Variants of a helical minibinder against bacterial pyruvate kinase

The starting design is an 86-residue minibinder modelled against a sequence from bacterial pyruvate kinase, possibly a single domain. Its first helix lies along a target helix, while its third reaches from the target's strands across to that same helix. Nothing here was measured: all structures and effects on binding are computed predictions.

Target sequence: MKVIIDRFEGNFAVCEKQDRTMINIEKSKIPEESKEGDVLNIVDGEISIDIEETNKRKKEIEELTKDLWK

Starting binder sequence: SREEKARISRELKRVVELFERAEGLEDVEGTGEKVRSVFKAFPVSRSTGRDLARILVKGAEEVARERGIPPEYAEYFKELLEAMFQ

Structure prediction before any mutation:
Amino acid sequence: MKVIIDRFEGNFAVCEKQDRTMINIEKSKIPEESKEGDVLNIVDGEISIDIEETNKRKKEIEELTKDLWK
Amino acid sequence: SREEKARISRELKRVVELFERAEGLEDVEGTGEKVRSVFKAFPVSRSTGRDLARILVKGAEEVARERGIPPEYAEYFKELLEAMFQ
Repeated sequence: MKVIIDRFEGNFAVCEKQDRTMINIEKSKIPEESKEGDVLNIVDGEISIDIEETNKRKKEIEELTKDLWK
Repeated sequence: SREEKARISRELKRVVELFERAEGLEDVEGTGEKVRSVFKAFPVSRSTGRDLARILVKGAEEVARERGIPPEYAEYFKELLEAMFQ
């Protein structure tokens, strides 16, 4: 399962699932370096950062916004 | 789709133009309503919408500094967009 970190609230990362519903994941269960906008892979309770999908998402957002303020 | 992304980019450019032309906080409020309308018409994920909003705010702060637009315009714009994602 893949989720996107939307924000941090207290001891939780509030994450968005592909169906756009939200789940809370304890910060202790995710990689410490995780940041808002990172894509997480959840496989059998193991949570890791999907670096490839995270970078793909960041590039897509960059493409949408690269010439806005010119 | 590529066409949908192109439309989103064009709508975001219109948001930028509205902010650059604002002649008071009422116009800034109208610019915020345009952003809400864009995200309603193009339902992006909450995370994507928040990231786009943060980029818009950062750019508004830079443009306001560059063009001498009152900094409270960018501050109010930030407040409006943050409220969309609370």

At the polar end of the site, binder R46 and R50 form salt bridges with target D6, binder S47 hydrogen bonds to target E16, and binder D51 and R54 pair with target R57 and E36, respectively. The loop before helix 3 makes backbone hydrogen bonds with target R20. At the more hydrophobic end, binder L12, V16, L52, I55 and V63 cover target L64, T65, L68 and W69. Each mutant is compared with the parent, meaning the best design up to that point, and all mutations are in the binder.

The double mutant S47T, D51E is predicted to bind better than the starting design. Both positions lie early in helix 3. T47 keeps serine's contacts with target I4 and E16, gives up a backbone hydrogen bond with target R57, and adds packing and a hydrogen bond to target D6. E51, like the shorter aspartate, pairs with target R57 and rests against I61. Threonine's fuller contact with the strands may explain the gain, but neither mutation is tested alone. This mutant becomes the parent.

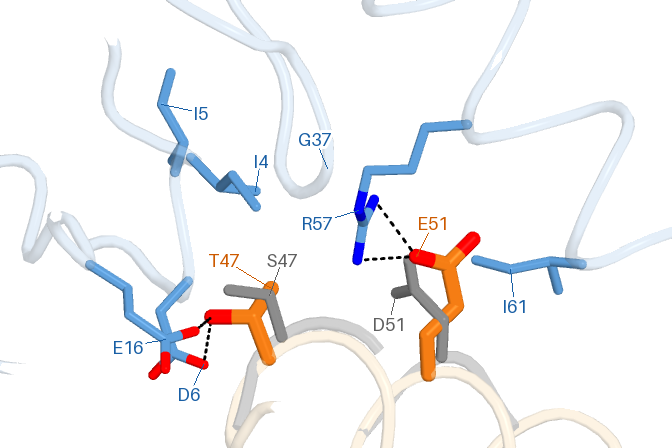
S47T and D51E among target I4, D6, E16, R57 and I61, with old side chains in gray, new ones in orange and target residues in blue. The close-ups each come from a single predicted structure, whose polar contacts are dashed; the text follows the consensus of the predictions, so the two can differ.

R50H with L56T is disfavored by the calculation. In the parent, R50 forms a salt bridge with target D6, and L56 only grazes target L68 and W69. The mutant cannot be placed reliably, so its contacts are unknown. A mostly neutral histidine would be a poor partner for aspartate, although L56T could also be responsible. Neither mutation is kept.

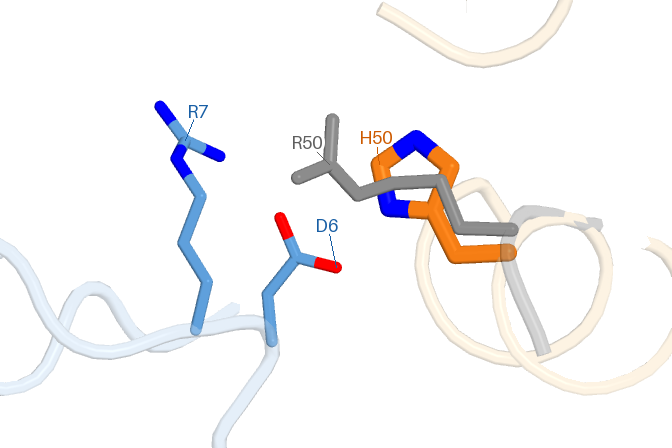
R50H beside target D6 and R7.

I8V, in helix 1, is predicted to be harmless. Valine touches target L64 as isoleucine does, which suggests that this contact can spare a carbon. With no gain, the parent stays.

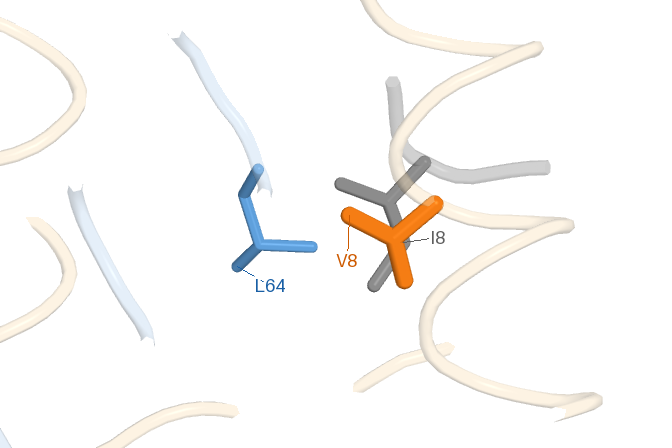
I8V next to target L64.

A6R leaves predicted binding about the same. Neither alanine nor arginine makes a lasting contact with the target from this helix 1 position, so the added charge appears to have no partner. It is not carried forward.

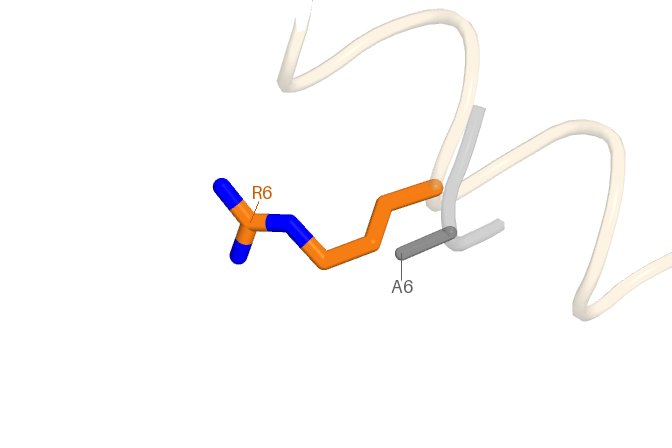
A6R, with no target residue near enough to be drawn.

V63K is expected neither to help nor to hurt. Valine, late in helix 3, lies against target W69. Lysine preserves that contact and adds a hydrogen bond to the W69 backbone, while binder S9 loses its bond to the backbone of target L64. These changes may offset each other, and the parent keeps valine.

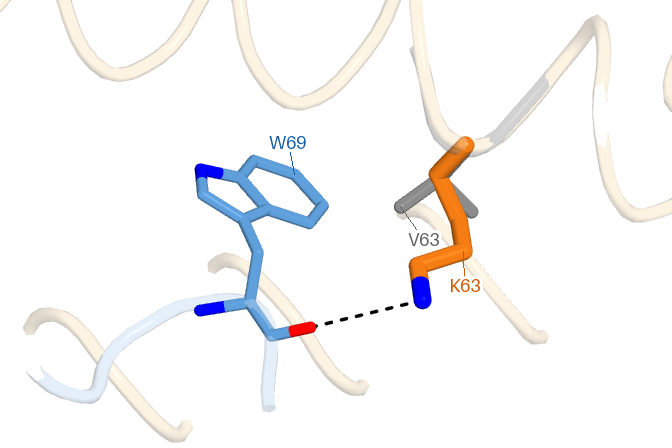
V63K near target W69, with the old binder laid onto the new pose.

I55W is predicted to bind worse. Both side chains rest against target T65 from the middle of helix 3, and binder L52 even gains contact with target L64, so the contacts do not explain the decline. The bulky indole may simply fit less comfortably between the helices. Isoleucine stays.

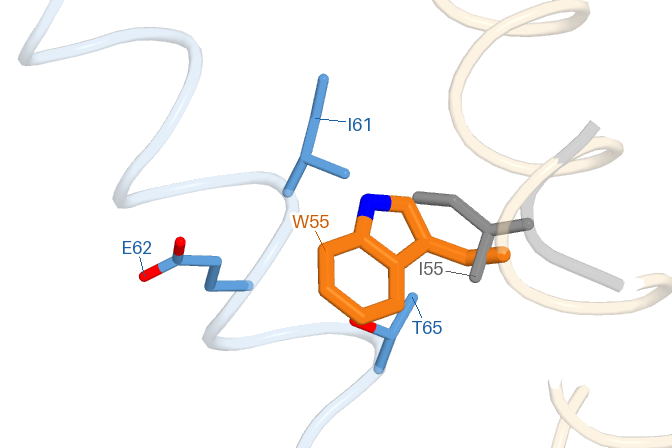
I55W with target I61, E62 and T65.

The S9A, A60R mutant is far less likely to bind, by the model, and is dropped. In the parent, S9 hydrogen bonds to the backbone of target L64, and A60 sits against target W69. No dependable arrangement emerges for the mutant. Alanine lacks the hydroxyl needed for that bond, and arginine could crowd the tryptophan, but the two effects cannot be separated.

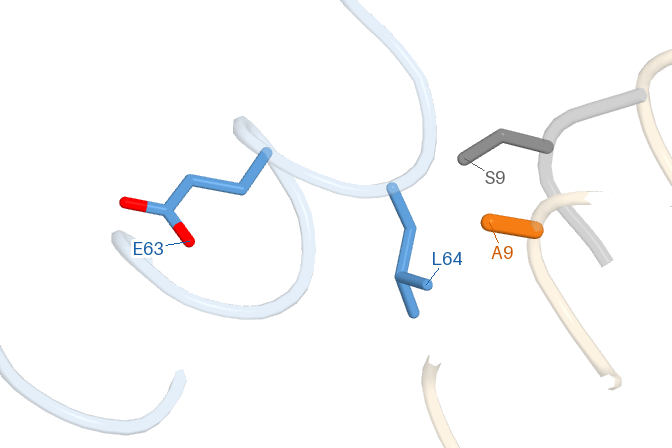
S9A beside target E63 and L64.

E20R makes little difference to the calculation. Glutamate and arginine both just brush target W69 from helix 1, so charge seems to matter little at this edge of the site. The hydrogen bond from binder S9 to target L64 disappears without evident cost. The parent is unchanged.

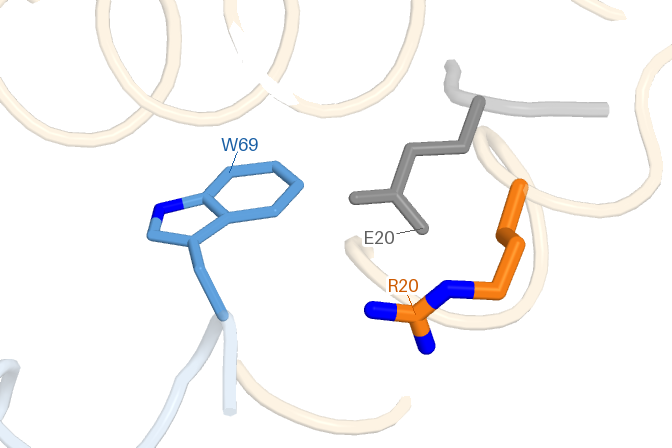
E20R near target W69.

L12Y is predicted to be very harmful. The parent's leucine, in helix 1, makes a hydrophobic contact with target L68, whereas the tyrosine mutant has no trustworthy placement. A larger, rigid ring with a polar tip plausibly fits badly here, and leucine is retained.

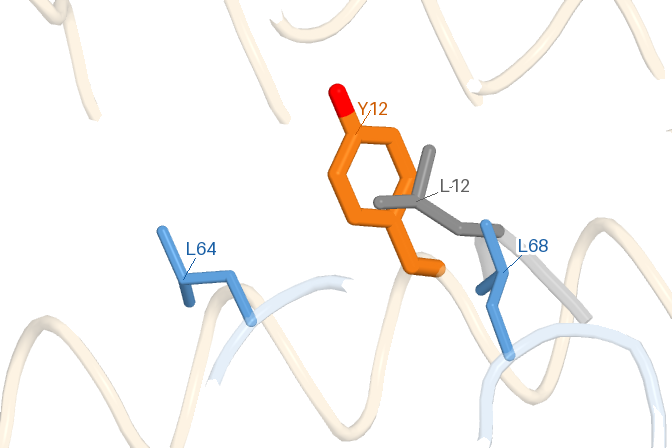
L12Y with target L64 and L68.

L12V together with I55N is expected to hurt. The original residues meet target L68 and T65, respectively, and the mutant's position on the target is uncertain. Shortening one hydrophobic side chain and making the other polar probably weakens packing along the target helix, though the share of each is unknown. Both are set aside.

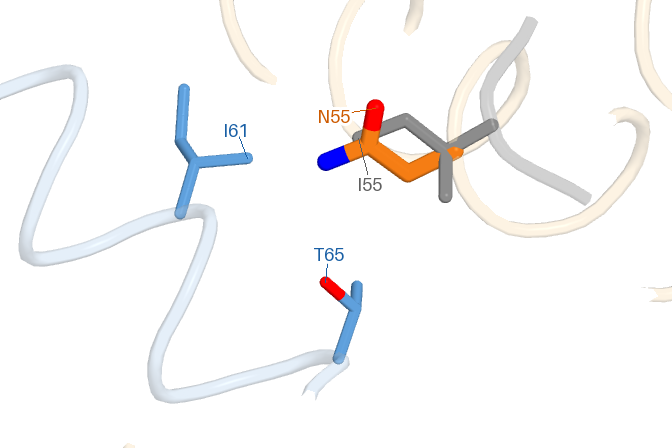
I55N beside target I61 and T65.

G59R is strongly favored by the calculation. Glycine, in helix 3, hardly reaches target W69. Arginine lies against both L68 and W69 of the target and hydrogen bonds to the L68 backbone. Its long aliphatic stem suits that hydrophobic surface and its tip can donate to a carbonyl, a likely source of the gain. Helix 1 contacts also shift: binder K5 gains a salt bridge with target E63, while binder L12 and V16 loosen their hold on target L68. This mutant is the new parent.

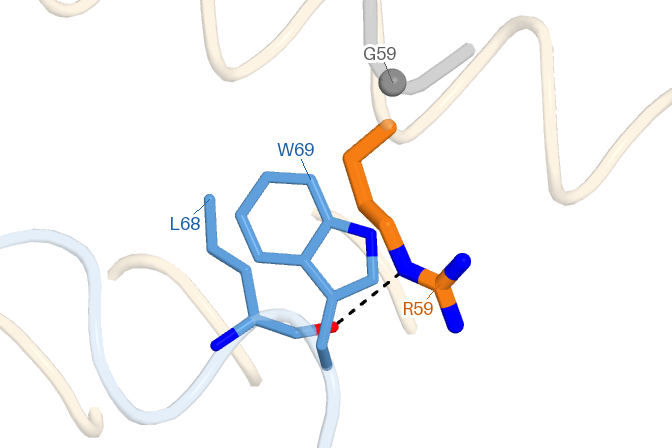
G59R with target L68 and W69.

L12T combined with R59Q is predicted to bind much worse. Q59 touches and hydrogen bonds to target W69 but lacks arginine's contacts with target L68. T12 now meets L68, which the parent's leucine only skims, and binder V16 regains its packing, while binder K5 and S9 lose polar links to the target helix. The result fits an important role for R59, although L12T may contribute. The parent keeps L12 and R59.

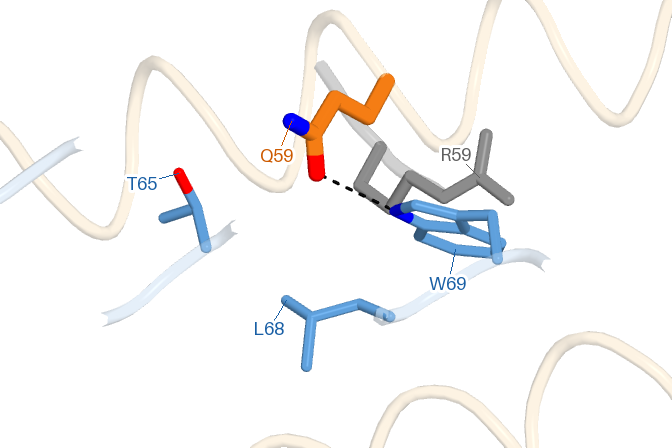
R59Q near target T65, L68 and W69, with the old binder laid onto the new pose.

R50K is neutral in the prediction. Lysine reproduces arginine's packing and salt bridge with target D6, though it sits near the like charge of target R7. Either positive side chain appears to serve, and arginine remains.

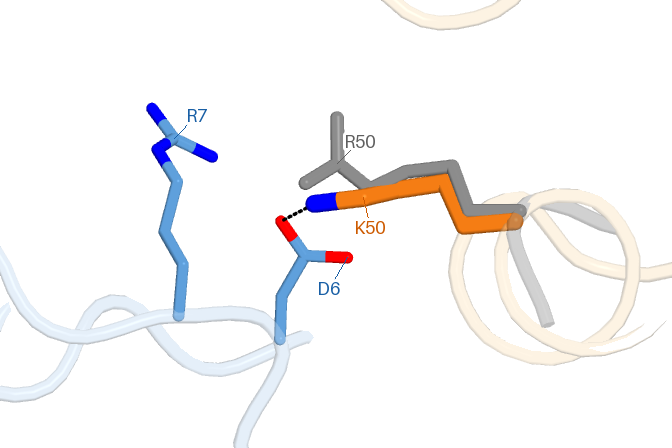
R50K beside target D6 and R7.

F42N is predicted to be harmless but brings no benefit. Phenylalanine reaches target L64 from helix 2, whereas asparagine has no persistent target contact. The ring may be dispensable because helix 1 also covers that leucine. The mutation is not adopted.

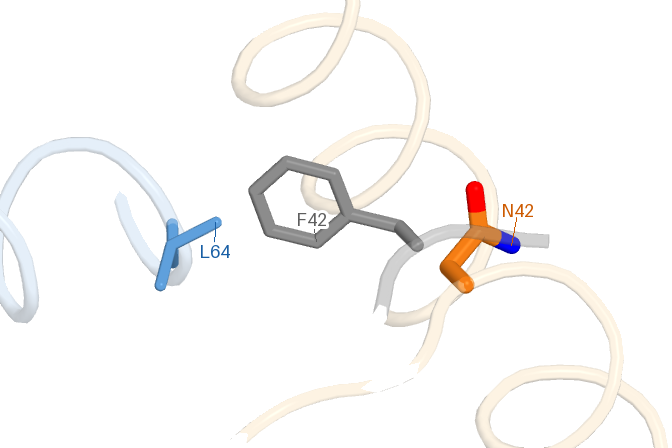
F42N near target L64.

P43V is strongly disfavored by the calculation. Neither proline nor valine holds a steady target contact from the loop before helix 3. Farther away, binder S9 loses hydrogen bonds to target K66 and D67. Local contacts offer no explanation, though a change in loop shape could alter how the binder sits. The parent stands.

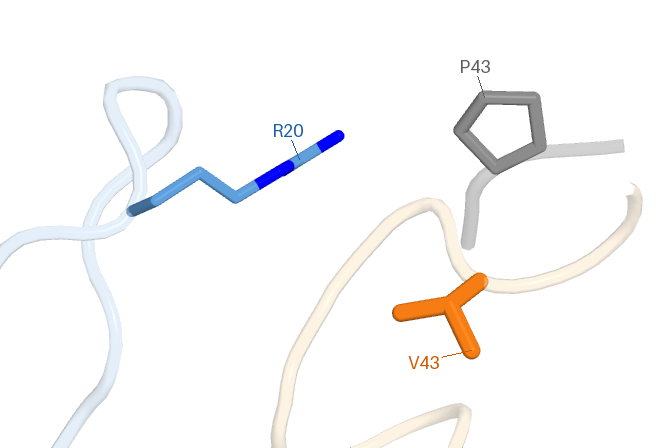
P43V beside target R20.

P43D is predicted to bind much better. Where the parent's proline has no stable contact, aspartate forms a salt bridge and a backbone hydrogen bond with target R20. Binder L12 also settles against target L64, while the salt bridge from binder K5 to target E63 is lost. Since valine fares so poorly here, the gain probably comes from the complementary charge and not merely from removing proline. The mutation is kept.

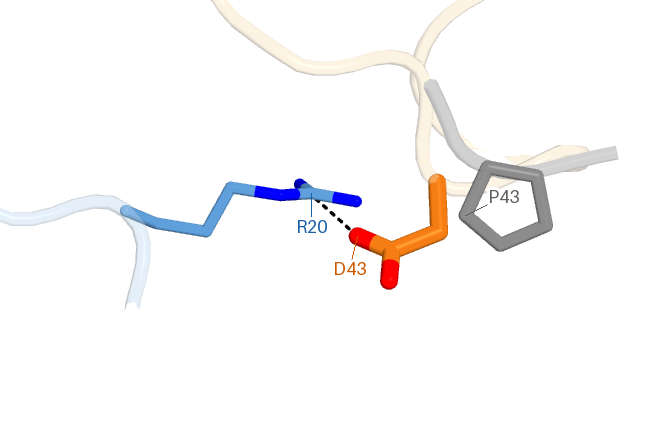
P43D beside target R20.

The best design overall carries P43D, S47T, D51E and G59R. It is predicted to bind far better than the starting design, and its interface is modelled with confidence.

Final binder sequence: SREEKARISRELKRVVELFERAEGLEDVEGTGEKVRSVFKAFDVSRTTGRELARILVKRAEEVARERGIPPEYAEYFKELLEAMFQ

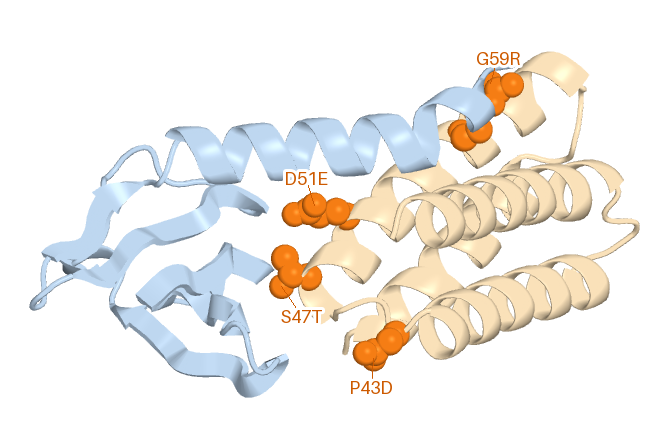
The whole final complex, with the target in pale blue, the binder in pale orange and side chains that differ from the start as orange spheres.

At the polar end of this target, the predictions favor matched charges: aspartate at binder position 43 for target R20, and arginine or lysine at 50 for target D6. The favored design also pairs binder R46 with target D6, binder E51 with target R57 and binder R54 with target E36, while a threonine at 47 hydrogen bonds to target D6 and E16.

Along the target helix, the predictions favor arginine at binder position 59, covering target L68 and W69 and bonding to the backbone, supported by medium-sized aliphatic residues at 12 and 55. Binder positions 6, 8, 20, 42 and 63 tolerate the substitutions tried. The changes to avoid, by the model, are tyrosine at 12, tryptophan at 55 and valine at 43, along with the pairs R50H with L56T, S9A with A60R, L12V with I55N and L12T with R59Q, whose individual effects are unresolved.